# Side-chain substitutions in a minibinder for a Roadblock/LAMTOR2 domain-containing protein

The target is a Roadblock/LAMTOR2 domain-containing protein.

Target sequence: MLSIPTRKRTAPTQLLQLAKAEAHNILMNTRGVDFVMICSSDGFELGTVSHKNHHNTTKLAAVSSSILAMVTAFLKEIQLTGCNNITLDADNGKAILTAIPAVHYPMVMVTLSNKEVLLGQLLYSLKKASQTIAEADGE

Starting binder sequence: SLTPEERRKLLREIEEALDELVRIAEEYERAYDEYERNPTEENARRVIRLDRERAAAHEKHTRLLFRLATGQ

Predicted complex (target, then binder):
């Protein structure tokens, strides 16, 4: 009898509902944010909320996962452990990759914003959301 | 360190690796849908194979990004 790996696009319903609710709160309560996606740490989209609906979420989830993995490896080369977030500051906006270190279902929150977002406020909100989701996944 | 030509080639390789990763991930999802609908041994083996292929494609894409970032 074959042992089939757990489907990558799944998480417990309550955990996924919480993660989507946290993403929704970021989108609705942070001026300048227009897109928030939750994906598994290995690059599968788990949920997306947005004001605009035109991103290729499959490609974005894969890229975000690979970037987080690459940066984590780089941080290890300079004796830093764990990557909590990556902030990409572009000419026309920002992308923030936030690690959600849930023990059983590690995830990444991908947030897209305009240039005018209050970055400190956004980073604090993302940190709180990440902690809430991670604590809900375990011990 | 990378010459401009080497960098352009690496960027093309990264794009190709990402496209392949996405293609395999989509195949994996379709194969898993088919397995759930019709759980034969053949369909199970296809899911297992595509899971492995996707993981390898993800690792390759990550390594290419690391090469770009480090200049190695």
């Amino acid at each position: 009898m074959l042992s089939i790996p757990t489907r990558k696009r799944t998480a417990p319903t309550q955990l996924l509902q919480l993660a989507k609710a946290e993403a929704h709160n970021i989108l609705m309560n942070t001026r300048g944010v227009d897109f928030v996606m939750i994906c598994s740490s290995d690059g599968f989209e788990l949920g997306t909320v947005s004001h605009k609906n035109h991103h290729n979420t499959t490609k974005l989830a894969a890229v975000s996962s690979s970037i987080l993995a690459m940066v984590t490896a780089f941080l290890k080369e300079i004796q830093l452990t764990g990557c909590n977030n990556i902030t990409l500051d572009a000419d026309n906006g920002k992308a923030i990759l936030t690690a959600i270190p849930a023990v059983h279902y590690p995830m990444v929150m991908v947030t897209l914003s305009n240039k005018e977002v209050l970055l400190g406020q956004l980073l604090y909100s993302l940190k709180k959301a990440s902690q809430t989701i991670a604590e809900a996944d375990g011990e | 360190s990378l010459t401009p030509e080497e960098r352009r080639k690496l960027l093309r390789e990264i794009e190709e690796a990402l496209d392949e990763l996405v293609r395999i991930a989509e195949e994996y999802e379709r194969a898993y849908d088919e397995y759930e609908r019709n759980p034969t041994e053949e369909n199970a083996r296809r899911v297992i194979r595509l899971d492995r292929e996707r993981a390898a494609a993800h690792e390759k894409h990550t390594r290419l990004l690391f090469r770009l970032a480090t200049g190695q």

All structures and binding effects described here are computed predictions, and none has been tested by experiment.

## 1. E36Q

E36, in the binder's first helix, forms a salt bridge with target R7. The predicted effect of E36Q is negative, and the starting design remains the current lead. Glutamine finds no steady partner, and other interactions also disappear: binder D19 loses its salt bridge to target K59, while binder Y28 and E29 lose hydrogen bonds to target K8 and R7, respectively. Because glutamine is similar in size to glutamate, the missing charge is the likely cause.

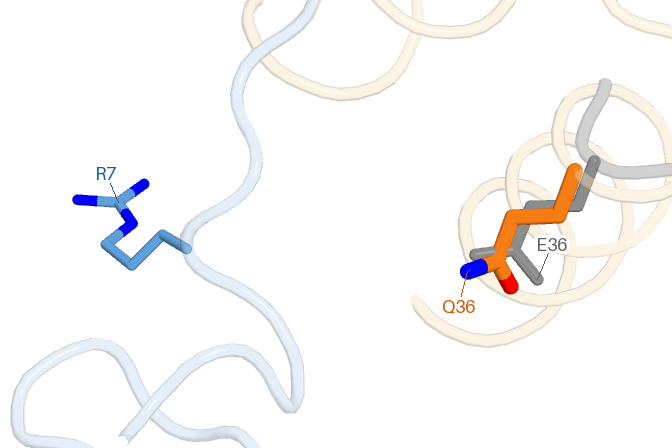
E36Q beside target R7, with the old side chain in gray, the new one in orange and the target in blue. In every panel, a dashed line is a polar contact in that particular model; the text goes by what most predictions agree on, which may be fewer bonds.

## 2. L65A

The mutation L65A shortens a leucine in the binder's second helix that rests against target S66, I67 and M70. This candidate is predicted to bind far more weakly than the current lead. It cannot be placed reliably on the target, so its contacts are unknown. Alanine probably leaves a hollow where leucine covers a largely nonpolar stretch of target helix.

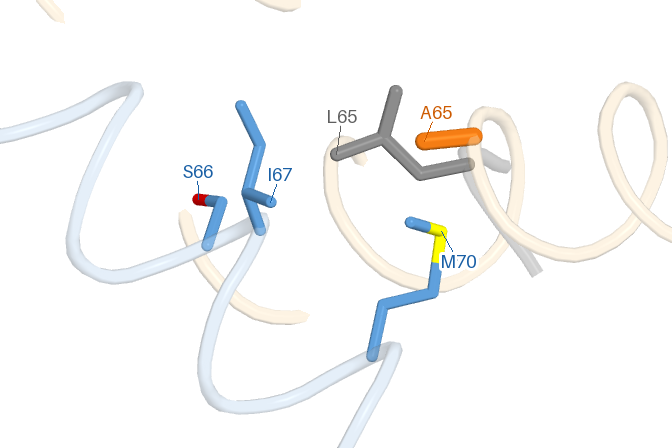
L65A with target S66, I67 and M70.

## 3. R54K

Binder R54, in the second helix, lies against target F44 and engages target D42 through both a salt bridge and a hydrogen bond to its backbone. With R54K, the binder is predicted to bind more weakly. Lysine keeps the salt bridge and the F44 contact but lacks the hydrogen bond. Elsewhere, binder Y28 and L21 leave target K8 and A62, while binder V22 and V47 gain contacts with target T58 and P5. Positive charge alone appears insufficient to replace arginine's broad guanidinium group.

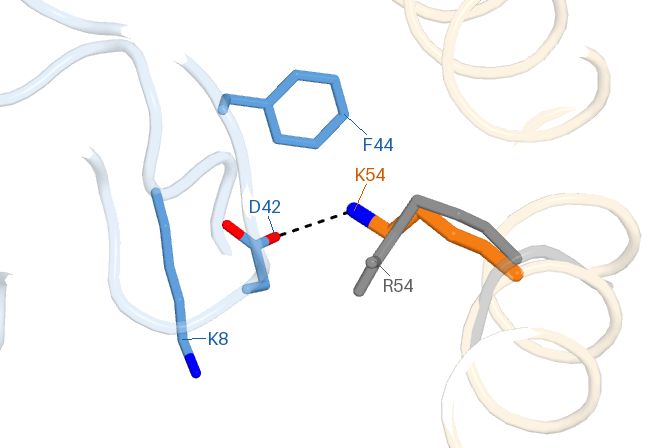
R54K with target K8, D42 and F44.

## 4. Y32M

Y32M replaces a first-helix tyrosine that touches I4 and R7 in the target's N-terminal loop and hydrogen-bonds to the backbone of its P5. The predicted effect is negative. Methionine retains only the R7 contact, and target K8 loses its interactions with binder Y28 and D51. The tyrosine ring and hydroxyl may together hold this loop in position, which a flexible side chain does less well.

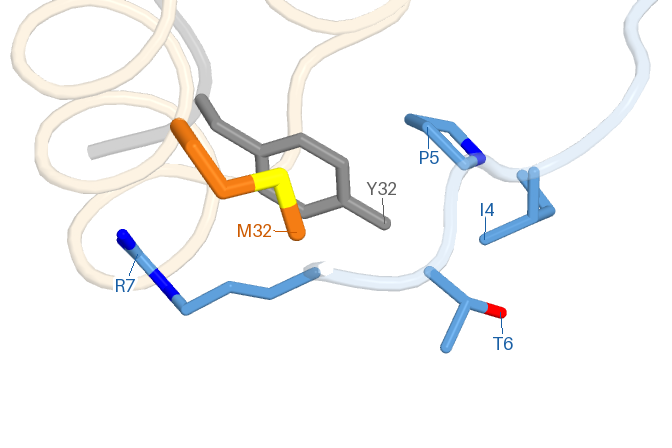
Y32M alongside target I4, P5, T6 and R7.

## 5. Y28D

Binder Y28, one helical turn from Y32, contacts target K8 and F44 and forms a hydrogen bond with the K8 backbone. For Y28D, the predicted effect is strongly negative. No dependable model of the complex emerges. Aspartate is probably too short to reach the same partners, and it would put a charge beside the nonpolar ring of target F44.

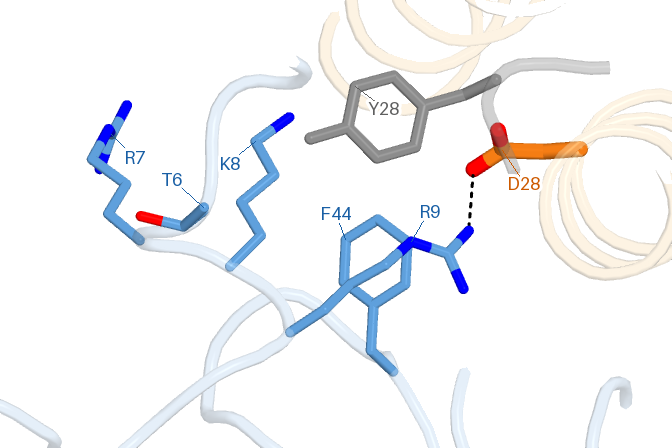
Y28D with target T6, R7, K8, R9 and F44.

## 6. H61D

In the binder's second helix, H61 sits against target S66 and hydrogen-bonds to it. The H61D candidate is predicted to bind much more weakly, and its position on the target is uncertain. Although aspartate can accept a hydrogen bond from serine, its shorter reach and the cost of burying its charge plausibly make it a poor substitute.

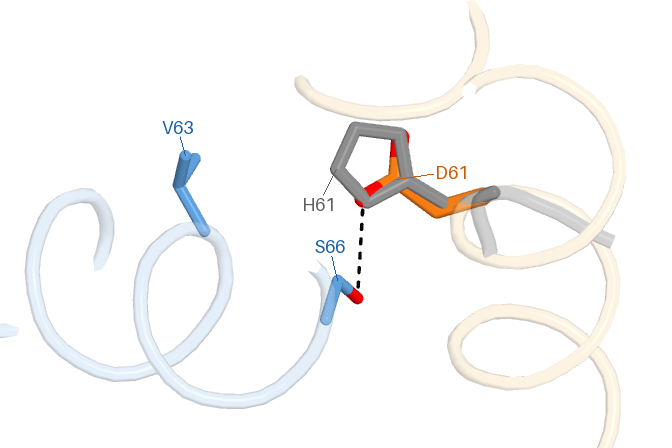
H61D near target V63 and S66.

## 7. Y32L

Y32L puts leucine in place of the binder tyrosine that meets target I4, R7 and the P5 backbone. The predicted effect is negative. Like methionine, leucine reaches only R7. Binder Y28 also separates from target K8, and binder E29 loses its hydrogen bond with target R7. The two substitutions suggest that hydrophobicity is not enough here, although they do not distinguish the contribution of the ring from that of the hydroxyl.

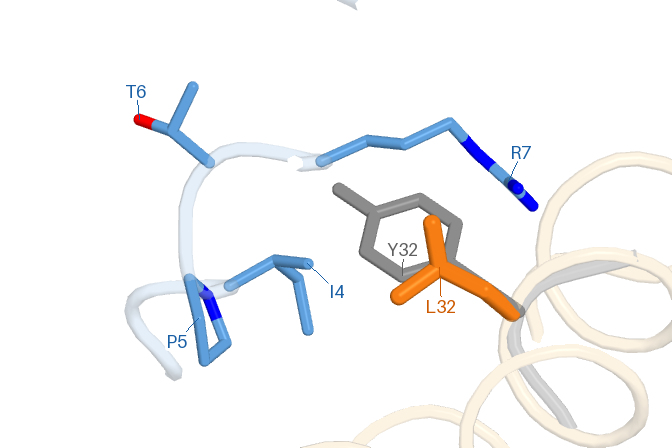
Y32L alongside target I4, P5, T6 and R7.

## 8. A44W

Binder A44, early in the second helix, touches target I4. Enlarged by A44W, the binder is predicted to bind more weakly. Tryptophan reaches target L2 as well as I4, but binder Y28 loses its hold on target K8, and the salt bridge from binder D19 to target K59 breaks. The bulky ring may shift how the target is seated, so that a local gain costs interactions farther away.

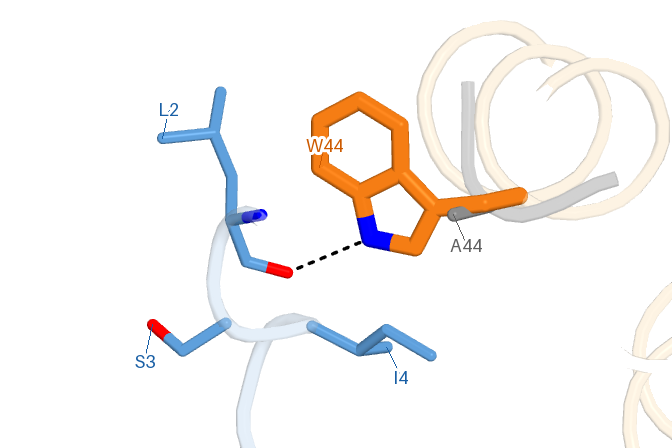
A44W with target L2, S3 and I4.

## 9. E26N

E26N removes the charge from a first-helix glutamate that only grazes target T58. Predicted binding is essentially unchanged, and the mutation is not retained. Asparagine is just as marginal a partner for T58, and a new contact between binder V47 and target P5 brings no evident benefit. This position seems too peripheral for its charge to matter much.

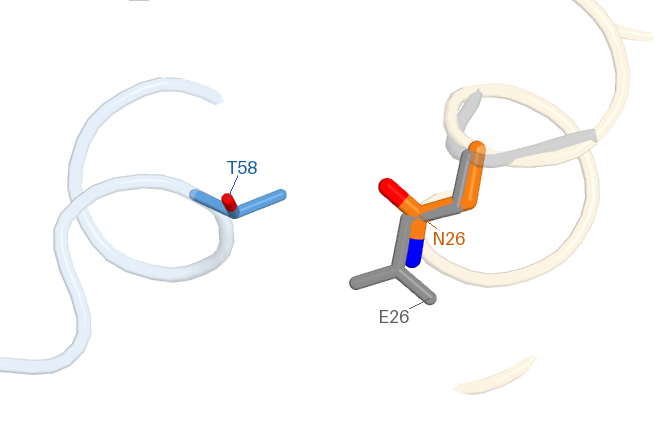
E26N near target T58.

## 10. A44G

A44G deletes the methyl group through which binder A44 meets target I4. The predicted effect is neutral, so the starting design is still the current lead. Glycine makes only glancing contact with target L2 and I4. Taken with A44W, this suggests that the alanine contact contributes little and that the site tolerates lost volume better than a large addition.

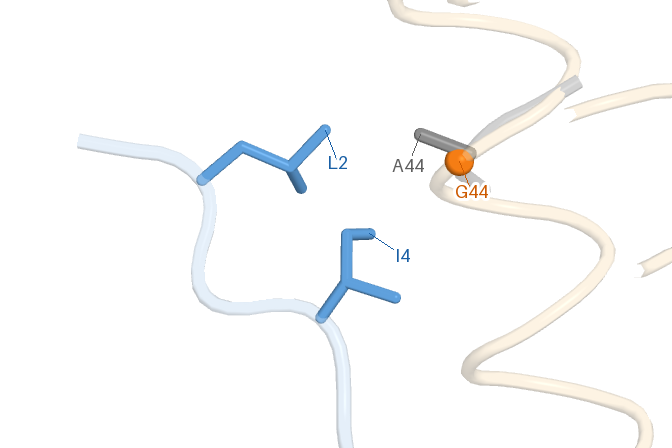
A44G with target L2 and I4.

## 11. A69F

Near the end of the second helix, binder A69 contacts target M70. The A69F candidate is predicted to bind more tightly and becomes the current lead. Phenylalanine keeps the M70 contact and extends to target F74, one turn farther along the same helix. These two residues apparently offer a hydrophobic surface that alanine leaves partly uncovered, with room for an aromatic ring.

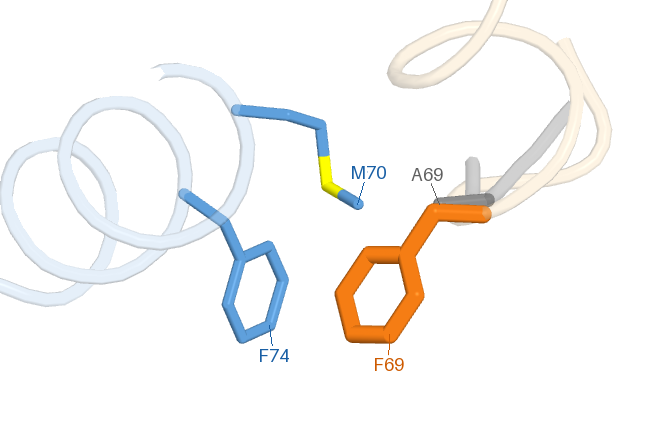
A69F with target M70 and F74.

## 12. D33E

D33E lengthens a first-helix aspartate that forms a salt bridge with target R7. Relative to the current lead, which now carries A69F, the predicted effect is negative. Glutamate has no lasting target contact, and the hydrogen bonds from binder Y28 and E29 to target K8 and R7 are lost. Binder Y32 gains a contact with target T6, and binder R54 recovers a salt bridge to target D42 that the current lead lacks. The extra methylene probably carries the charge out of position for R7.

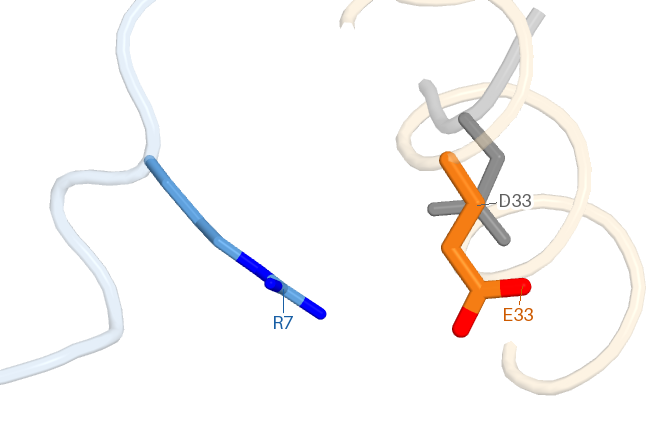
D33E beside target R7.

## 13. L18Y

Binder L18, in the first helix, nestles against K59 and V63 on the target helix. L18Y has a strongly negative predicted effect. The modeling yields no trustworthy bound arrangement, so contacts cannot explain the result. One possibility is that a space suited to leucine cannot accommodate the longer, rigid ring and its polar hydroxyl.

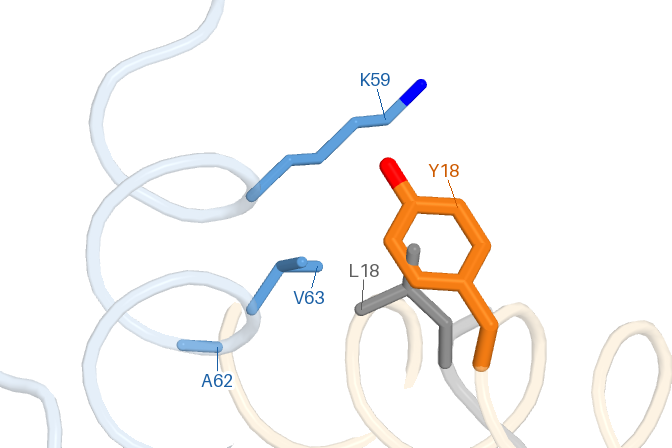
L18Y with target K59, A62 and V63.

## 14. R54K

R54K is now made in the A69F background, where binder R54 touches target F44 and hydrogen-bonds to the backbone of target D42. Once more, the candidate is predicted to bind more weakly. Lysine stays against F44 and trades the hydrogen bond for a salt bridge to D42, while binder Y28 disengages from target K8. That loss occurs in both backgrounds, suggesting that arginine helps maintain the neighboring loop contacts.

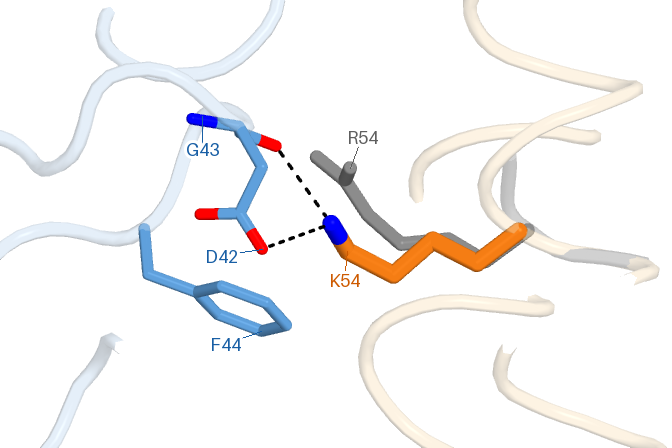
R54K with target D42, G43 and F44.

## 15. D51E

Binder D51, in the second helix, lies against target P5 and forms a salt bridge with target K8. D51E leaves predicted binding about the same and is not carried forward. Glutamate preserves the P5 contact but gives up the salt bridge. This ion pair therefore appears more dispensable than those with target R7, perhaps because water readily replaces it.

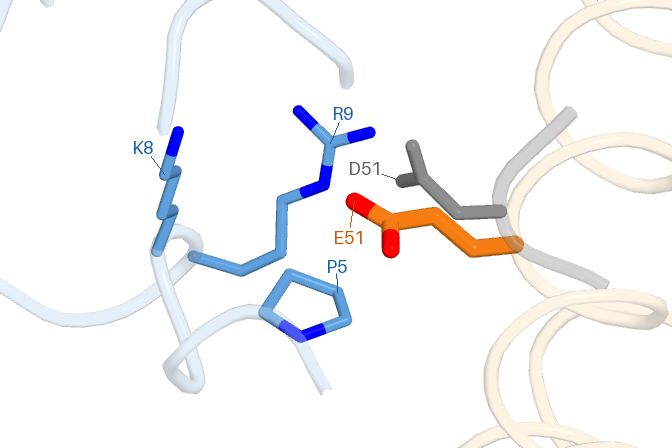
D51E with target P5, K8 and R9.

## 16. T62V

T62V exchanges a hydroxyl for a methyl group at a second-helix position that contacts target A69 and M70. The predicted effect is positive, making T62V+A69F the current lead. Valine keeps both contacts and adds target S66. Since the two side chains have nearly the same shape, the gain likely comes from presenting a fully nonpolar surface to a mostly nonpolar patch.

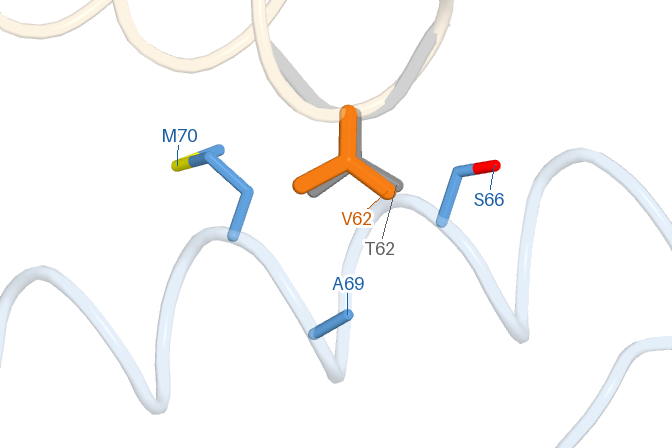
T62V with target S66, A69 and M70.

## 17. I48V

In the current lead, I48 of the binder's second helix touches target L2 and I4. Trimming it with I48V makes no appreciable difference to predicted binding, and isoleucine stays. Valine contacts only I4, and binder A44 no longer reaches that residue. Packing near the tip of the target's N-terminal loop seems to tolerate small losses.

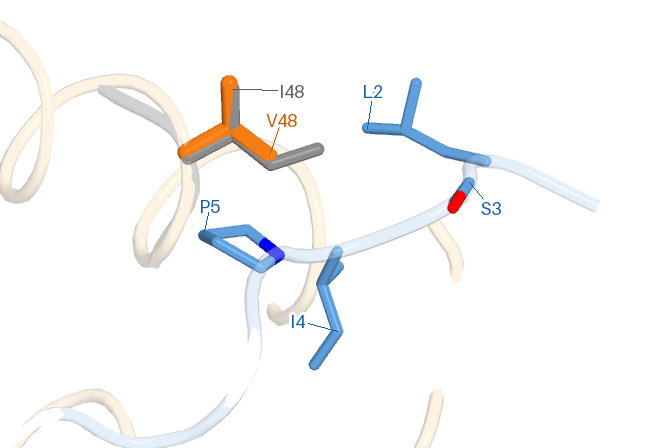
I48V alongside target L2, S3, I4 and P5.

## 18. A25M

Binder A25, in the first helix, rests against target F44 in the current lead. With A25M, the candidate is predicted to bind more tightly, and the mutation is kept. Methionine spans G43 and F44 in a target loop and A62 in the target helix. Binder L21 loses its contact with target A62, and binder R54 its hydrogen bond to target D42. Filling the space between loop and helix with a flexible, nonpolar chain plausibly outweighs both losses.

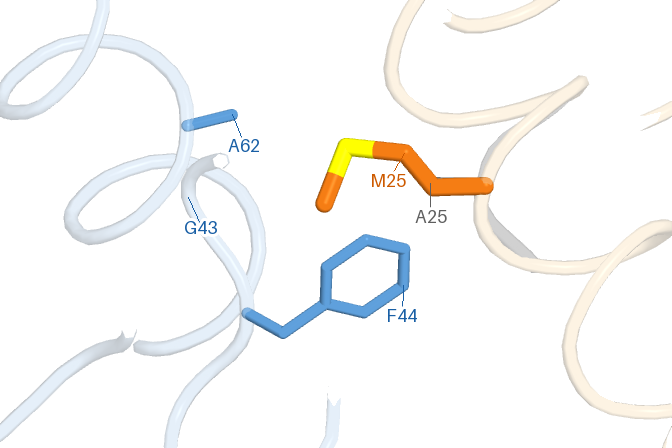
A25M with target G43, F44 and A62.

## What the predictions favor

The best design overall is A25M+T62V+A69F, which is predicted to bind far more tightly than the starting design and has a confidently modeled interface.

Final binder sequence: SLTPEERRKLLREIEEALDELVRIMEEYERAYDEYERNPTEENARRVIRLDRERAAAHEKHVRLLFRLFTGQ

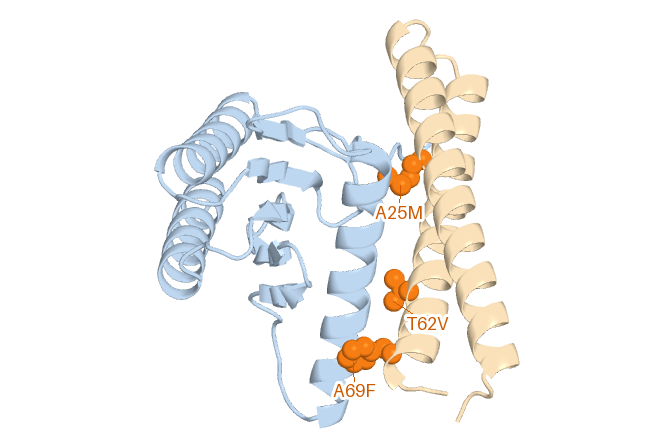
The final complex, with the target in pale blue, the binder in pale orange and the side chains of A25M+T62V+A69F as orange spheres.

Along the target helix from K59 to F74, the predictions favor closely fitted nonpolar side chains. Binder V62, L65 and F69 gather around target M70, together with F66, which is not varied here. Binder L18 meets target V63, and binder M25 connects the helix to the target's F44 loop. Within this region, binder H61 provides a hydrogen bond to target S66.

The target's N-terminal loop appears to need precise polar geometry. The favored binder has tyrosines at 28 and 32 to hydrogen-bond with the loop backbone, and D33 and E36 to pair with target R7, alongside the unvaried binder E29. Arginine is preferred to lysine at binder position 54, although its bonds to target D42 are absent from the final model. The hydrogen bond from binder Y28 to target K8 is missing in every reliably modeled candidate predicted to bind more weakly, which makes it a useful sign of a well-seated loop without proving it the cause.

The predictions argue against aspartate at binder positions 28 and 61, shrinking L65, swapping Y32 for methionine or leucine, neutralizing E36, lengthening D33, and placing large rings at 18 or 44. Modest changes at binder positions 26, 44, 48 and 51 are tolerated without benefit. Each predicted gain comes from extending nonpolar contact at a small binder residue that already touches the target.